Scientist: A tryptophan stands out in the mostly helical site on our target, a DUF1474 family protein from Macrococcus.

The target reads: MKNEDVIQYIEAVQMKLRAVSQQSYTHLDGIDKALETEWVKENGLALYLMHEFKQDSYITNIVISDIIKDVQSLKEIITNNKKVDSEQLPHRHTTD

The starting minibinder, of 86 residues, reads: GRRERRREIAALRAEIAEQQAQLRRLRGKTKDPDLREEGTDALLFGGLLIDAIDASGTLNDDQEIVVLRAIVKHHSEVIARLEAAA

Computed backbone of the complex, before any changes:
């Protein structure tokens, strides 16, 4: 029961992270589209601002992606193998 | 001077906000998919440039005015095309 509650909270966090990730990719796609438009490209300051904004948004996107991977790894550890610490521990050598 | 530039920035930002409301209304009435996309792109690029100005912090007032005027100009051009098609 308590582990299932923790898993439910992790899944709620995953939903929020996926939503933020989708927004982050959509934002970056918008920036890329703006960089390709003639009226932005012809205005040097607008072009400069969009390049700078792209760099900041790209870094943000990478960080969000890394957090999603970490949260998924945590969920897998808890869900699939509560005995994941069954690394080369000699369980059979331990006396009761 | 500086006070005059600050007033112009405020006026340009207010004009852009009004243009964006107008773009949303005109896009909603427009059935031509290419014109609807043009309206959507104008809203997107204008918003992104405003966000970029605010996030950058590197532009002085004269530079901000240059970018805001470009946004106003492009919005005006798209509005005119949408109105002509309505």
């Amino acid at each position: 029961m308590k582990n299932e509650d923790v898993i439910q909270y992790i899944e709620a966090v995953q939903m929020k992270l996926r939503a933020v990730s989708q927004q982050s990719y959509t934002h970056l796609d918008g920036i890329d589209k703006a960089l390709e438009t003639e009226w932005v490209k012809e205005n040097g300051l607008a072009l400069y601002l969009m390049h700078e904004f792209k760099q900041d948004s790209y870094i943000t996107n990478i960080v969000i992606s890394d957090i999603i991977k970490d949260v998924q790894s945590l969920k897998e550890i808890i869900t699939n193998n509560k005995k994941v610490d069954s690394e080369q521990l000699p369980h059979r050598h331990t006396t009761d | 001077g500086r006070r005059e530039r600050r007033r112009e920035i405020a006026a340009l930002r207010a004009e852009i906000a009004e243009q964006q409301a107008q773009l949303r209304r005109l896009r909603g009435k427009t059935k031509d998919p290419d014109l609807r996309e043009e309206g959507t792109d104008a809203l997107l690029f204008g918003g992104l440039l405003i966000d970029a100005i605010d996030a950058s912090g590197t532009l002085n007032d004269d530079q901000e005015i240059v970018v805001l005027r470009a946004i106003v100009k492009h919005h005006s051009e798209v509005i005119a095309r949408l109105e002509a098609a309505a």

How do they meet?

Colleague: Every structure and binding outcome here is computed, not measured. That tryptophan, target W39, touches binder F45 and L49 on helix 2 and H74 on helix 3. Helix 2 also reaches target H27, K33 and F53, while helix 3 covers target L45.

Scientist: How does the binder swap L59M alter recognition?

Colleague: Predicted recognition worsens. In a loop, leucine rests against target L49. Methionine also reaches target L45, but its flexibility may outweigh that gain.

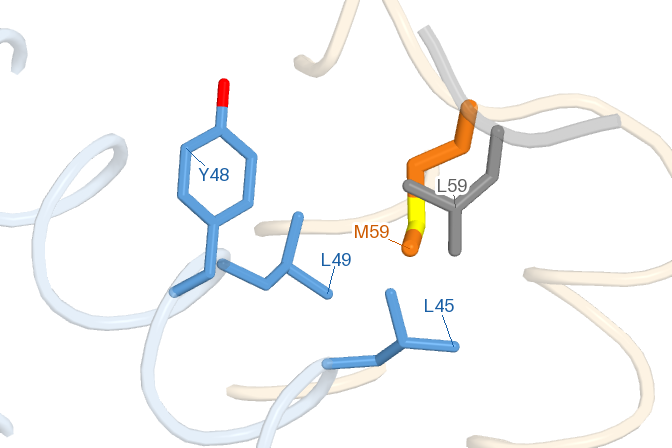
L59M beside target L45, Y48 and L49, with the old side chain gray, the new one orange and target residues blue. Throughout, dashed lines are the polar contacts of just the one model drawn; the discussion ignores those that don't recur across predictions.

Scientist: Does V66N bind more tightly than the starting design?

Colleague: Yes, the prediction is tighter, making it the current lead. On helix 3, asparagine keeps valine's contact with target L45 and adds a hydrogen bond to target N43, which probably helps. Binder I71 also meets target W39.

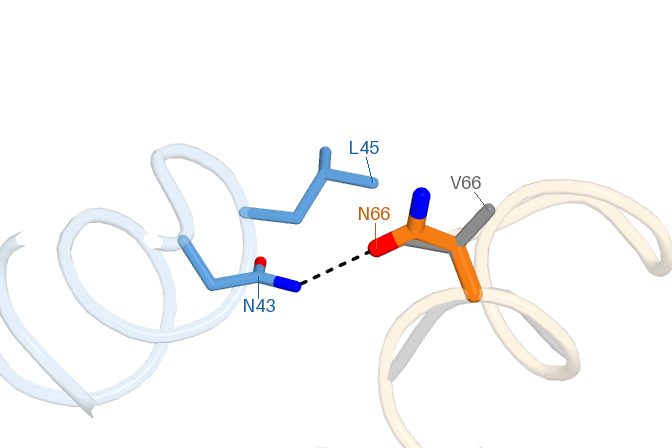
V66N with target N43 and L45.

Scientist: Is L48K+D51S+A70Y predicted to bind more strongly?

Colleague: No, far more weakly. In the current lead, binder L48 nestles among target H27, G30, I31 and M50, D51 touches target F53, and A70 grazes target W39 and N43. The variant cannot be placed reliably, and no swap can be singled out.

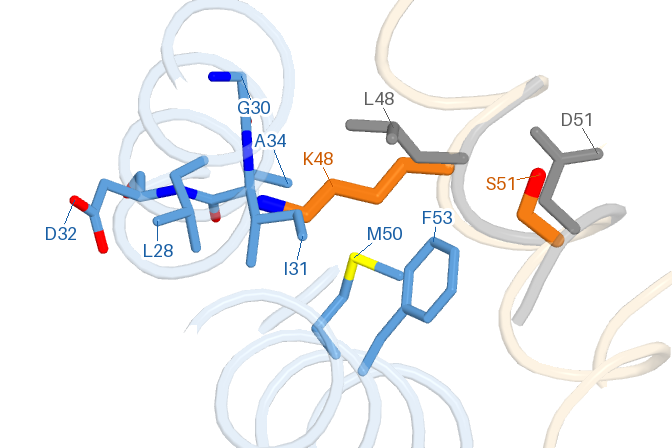
L48K and D51S overlaid on the earlier pose, near target G30, I31, M50 and F53.

Scientist: What does L48T alone do to recognition?

Colleague: Predicted recognition worsens sharply, with no dependable binding arrangement. Short, polar threonine probably cannot fill leucine's largely nonpolar pocket.

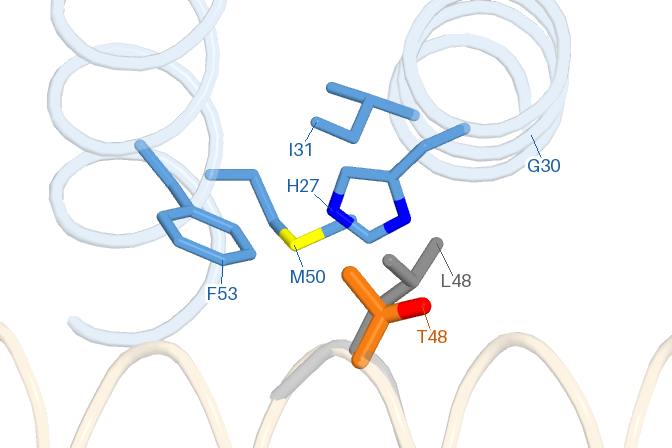
L48T with target H27, G30, I31 and M50.

Scientist: Does D51L bind more tightly than the current lead?

Colleague: No, it is modelled as less tight. Either side chain reaches target F53 from helix 2, but binder L49 loses contact with target L49. Extra hydrophobicity here apparently buys nothing.

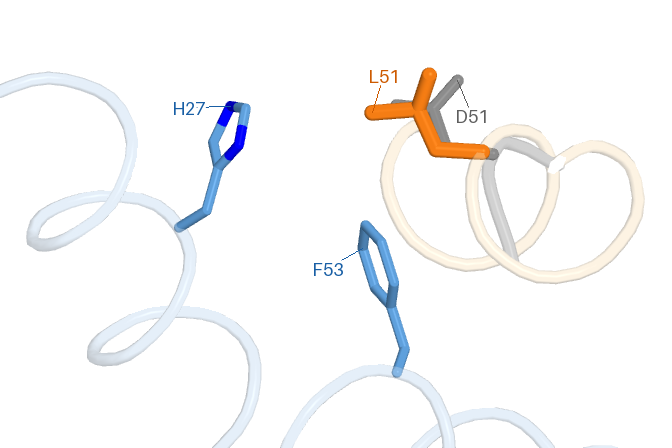
D51L beside target H27 and F53.

Scientist: Is stronger binding expected from L49F+I53L+V67F?

Colleague: No, much weaker binding is expected, and its placement is uncertain. Binder L49 and V67 ordinarily fit against target W39, L45, A46, L49 and M50 between them, while I53 skims target L49. Two added rings may crowd this patch.

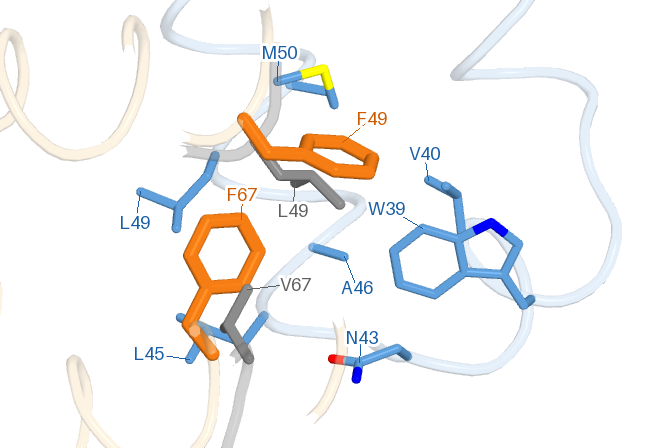
L49F and V67F near target W39, L45, A46, L49 and M50.

Scientist: How does L48H affect recognition?

Colleague: Computed recognition is far worse. Histidine keeps leucine's neighbours, though binder L49 loses target L49. A flat, polar ring probably suits this pocket poorly despite touching the same residues.

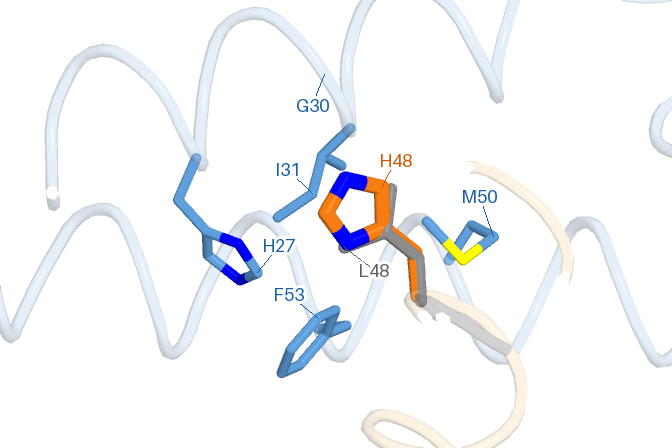
L48H among target H27, G30, I31 and M50.

Scientist: Does A70H tighten binding?

Colleague: Yes, binding is predicted to tighten, and A70H joins V66N in the current lead. Where alanine hardly reaches from helix 3, histidine lies against target W39 and N43 and hydrogen-bonds to that tryptophan's backbone. This seemingly outweighs binder L49 losing target L49 and binder I71 losing target W39.

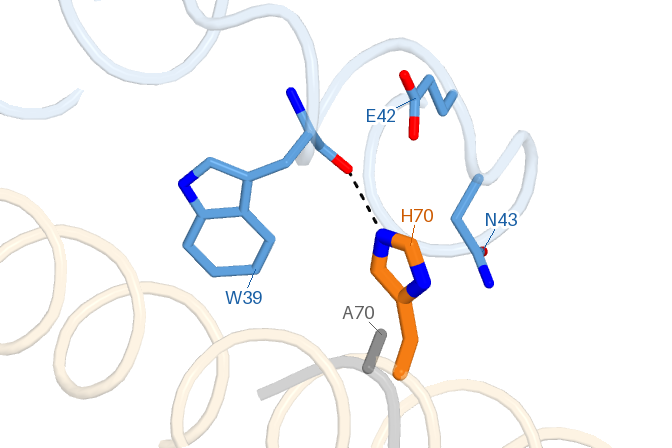
A70H with target W39, E42 and N43.

Scientist: Is L49M predicted to bind more strongly?

Colleague: No, it appears comparable, so leucine stays. Methionine retains target W39, A46 and M50 and adds V40, suggesting that a similarly sized nonpolar chain serves equally well on helix 2.

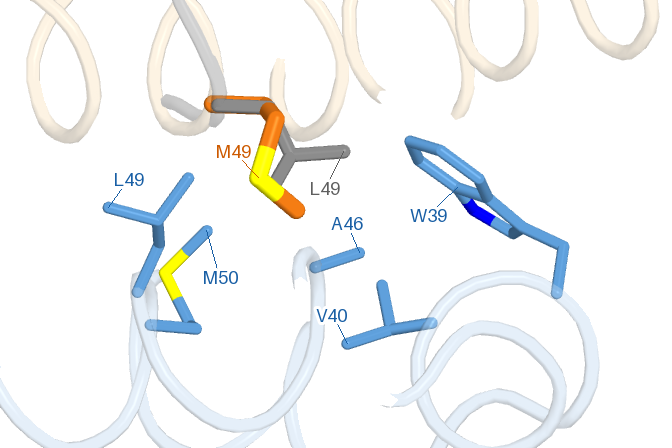
L49M among target W39, V40, A46 and M50.

Scientist: How does Q63E+N66I+H70A change recognition?

Colleague: Modelled recognition worsens. Binder positions 63 and 66 still touch target L45, but the hydrogen bonds to target N43 and the W39 backbone vanish. Salt bridges gained from binder E37 and D41 to target K33 apparently cannot compensate.

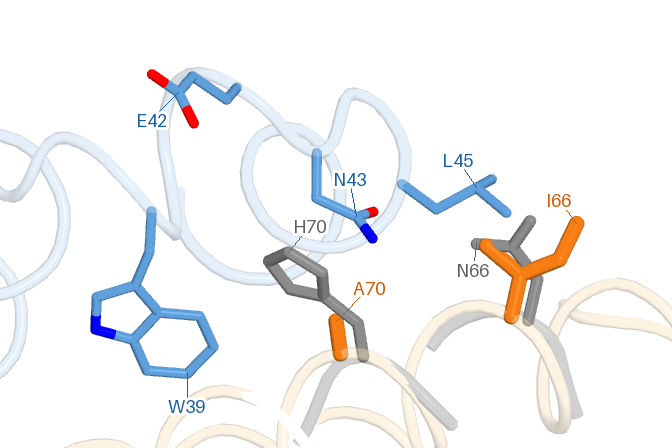
H70A and N66I near target W39, N43 and L45.

Scientist: Does G46D+I53L+H74Y bind more tightly?

Colleague: No, the prediction is far less tight. Binder position 46 loses its faint touch on target W39, Y74 keeps histidine's contact with that ring, and L53 engages target L49 more fully. Binder A55 loses target F53. These contacts don't explain so large a drop.

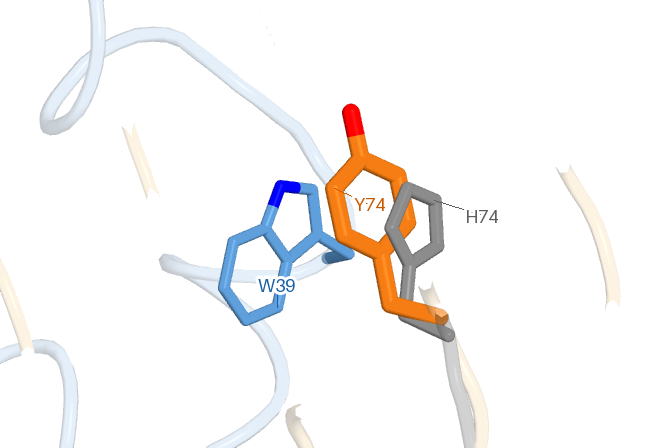
H74Y beside target W39.

Scientist: Is A42S+F45I+D51E expected to bind more strongly?

Colleague: Yes, it is predicted stronger, and all three helix 2 swaps enter the current lead. Binder position 42 still makes no lasting contact. I45 keeps target A34, T37 and W39 but releases K33, which gains a salt bridge with binder D41. Longer than aspartate, E51 hydrogen-bonds to target H27 while retaining F53. That bond may help, but no swap's share is isolated.

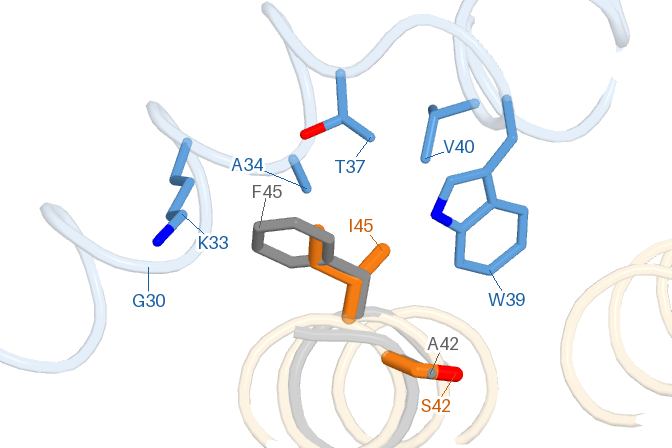
F45I and A42S near target K33, A34, T37 and W39.

Scientist: What happens to recognition with E37R+L48A+L59D?

Colleague: Predicted recognition falls steeply. Binder position 37 loses its marginal touch on target K33, A48 retains only target M50, and D59 lets go of target L49. Lost nonpolar packing is a plausible cause.

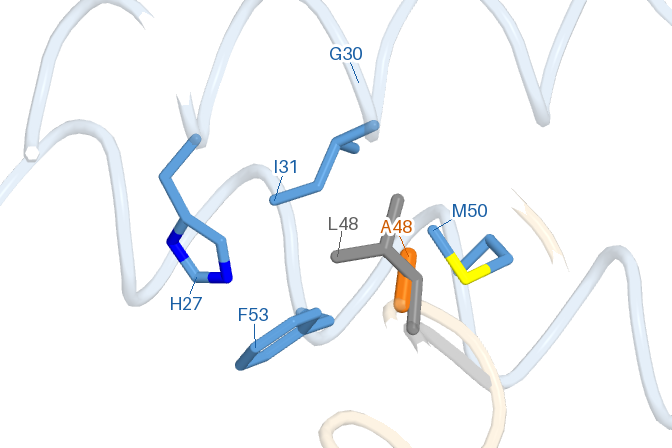
L48A with target H27, G30, I31 and M50.

Scientist: Does L49A hold the target more tightly?

Colleague: No, computed binding is far looser. Alanine scarcely reaches target W39 and M50 and loses A46, probably leaving a gap that leucine or methionine fills.

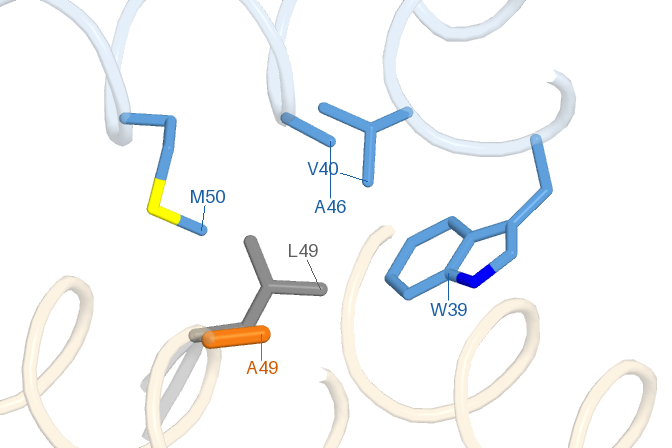
L49A near target W39, V40, A46 and M50.

Scientist: Is L49M+E51W+Q63M predicted to strengthen binding?

Colleague: No, it appears weaker. Binder M49 misses target W39, W51 touches target H27 and F53 without glutamate's hydrogen bond, and M63 stays on target L45. Binder L48 and V67 also lose contacts. Since L49M alone is neutral in an earlier design, the other swaps or the combination may be responsible.

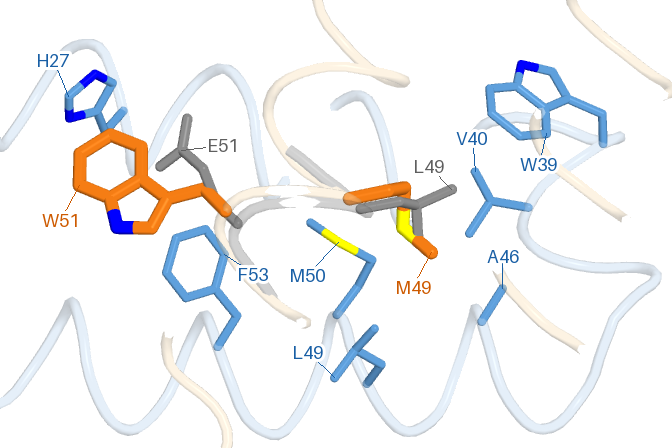
L49M and E51W with target H27, W39, M50 and F53.

Scientist: How does H70F alter recognition?

Colleague: It worsens in the prediction. Phenylalanine adds target V40, E42 and A46 to histidine's contacts but cannot bond to the target W39 backbone. That bond seems worth more than broader contact.

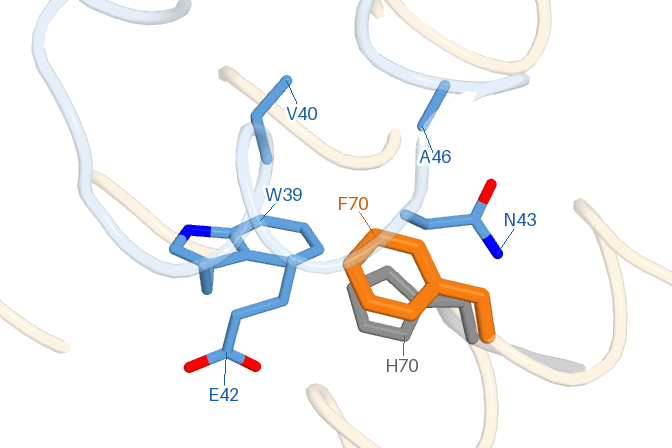
H70F among target W39, V40, E42, N43 and A46.

Scientist: Does L48V bind more tightly than the current lead?

Colleague: No, it is modelled as far less tight. Valine keeps target G30 and M50 but loses H27 and I31, so this pocket apparently needs reach as well as hydrophobicity.

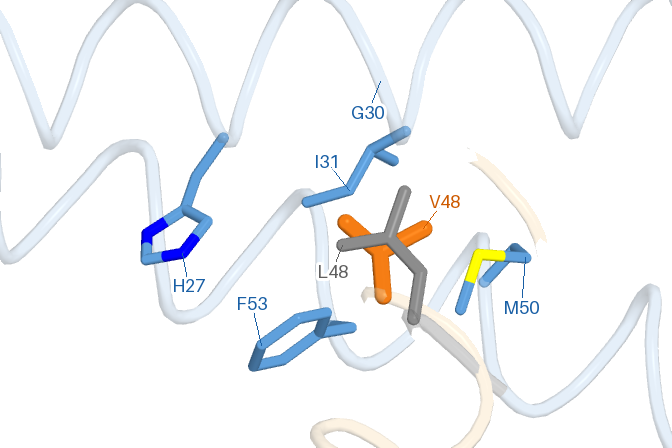
L48V beside target H27, G30, I31 and M50.

Scientist: Is A52V+N66I+H70M predicted to bind more strongly?

Colleague: No, far more weakly, and no trustworthy bound structure emerges. Valine may crowd alanine's spot against target L49 and F53, while the other swaps remove side chains that hydrogen-bond to target N43 and W39. Their effects cannot be separated.

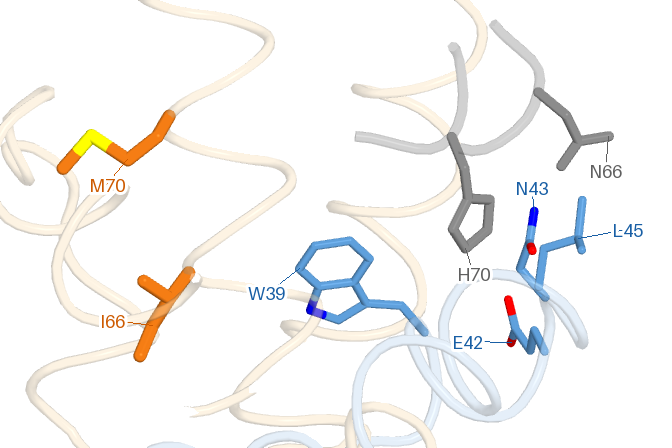
H70M and N66I overlaid on the earlier pose, near target W39, N43 and L45.

Scientist: Which design is best overall?

Colleague: The one carrying A42S+F45I+D51E+V66N+A70H, predicted to bind far better than the start, with a confidently modelled interface.

It reads: GRRERRREIAALRAEIAEQQAQLRRLRGKTKDPDLREEGTDSLLIGGLLIEAIDASGTLNDDQEINVLRHIVKHHSEVIARLEAAA

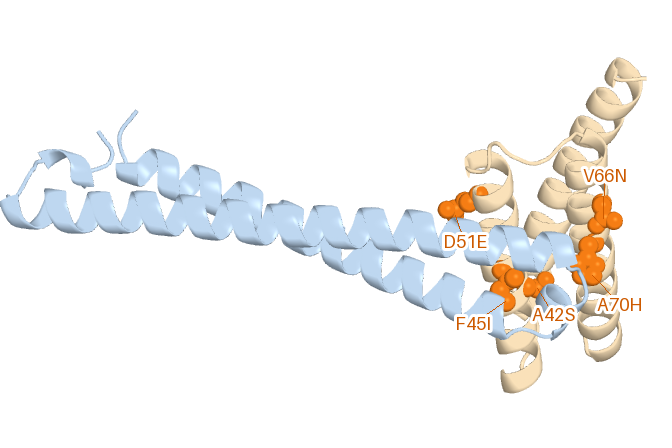
The final complex, target pale blue and binder pale orange, with side chains that differ from the start as orange spheres.

Scientist: So what does this target want from a binder?

Colleague: The predictions favor a fitted nonpolar centre. That means leucine at binder position 48, against target H27, G30, I31 and M50, and leucine or methionine at 49, against target W39, A46 and M50. Binder I45, A52, L59 and V67 extend that surface.

Around it, they favor polar side chains that reach a partner: binder N66 for target N43 and binder H70 for the target W39 backbone, each supported by a single swap. Less directly supported are binder E51 with target H27, binder D41 with target K33, and binder H74 with target W39.

They disfavor shorter or polar residues at binder position 48, alanine at 49, leucine at 51, methionine at 59 and probably paired aromatic rings at 49 and 67. They also argue against trading the hydrogen bonds at 66 and 70 for nonpolar contact.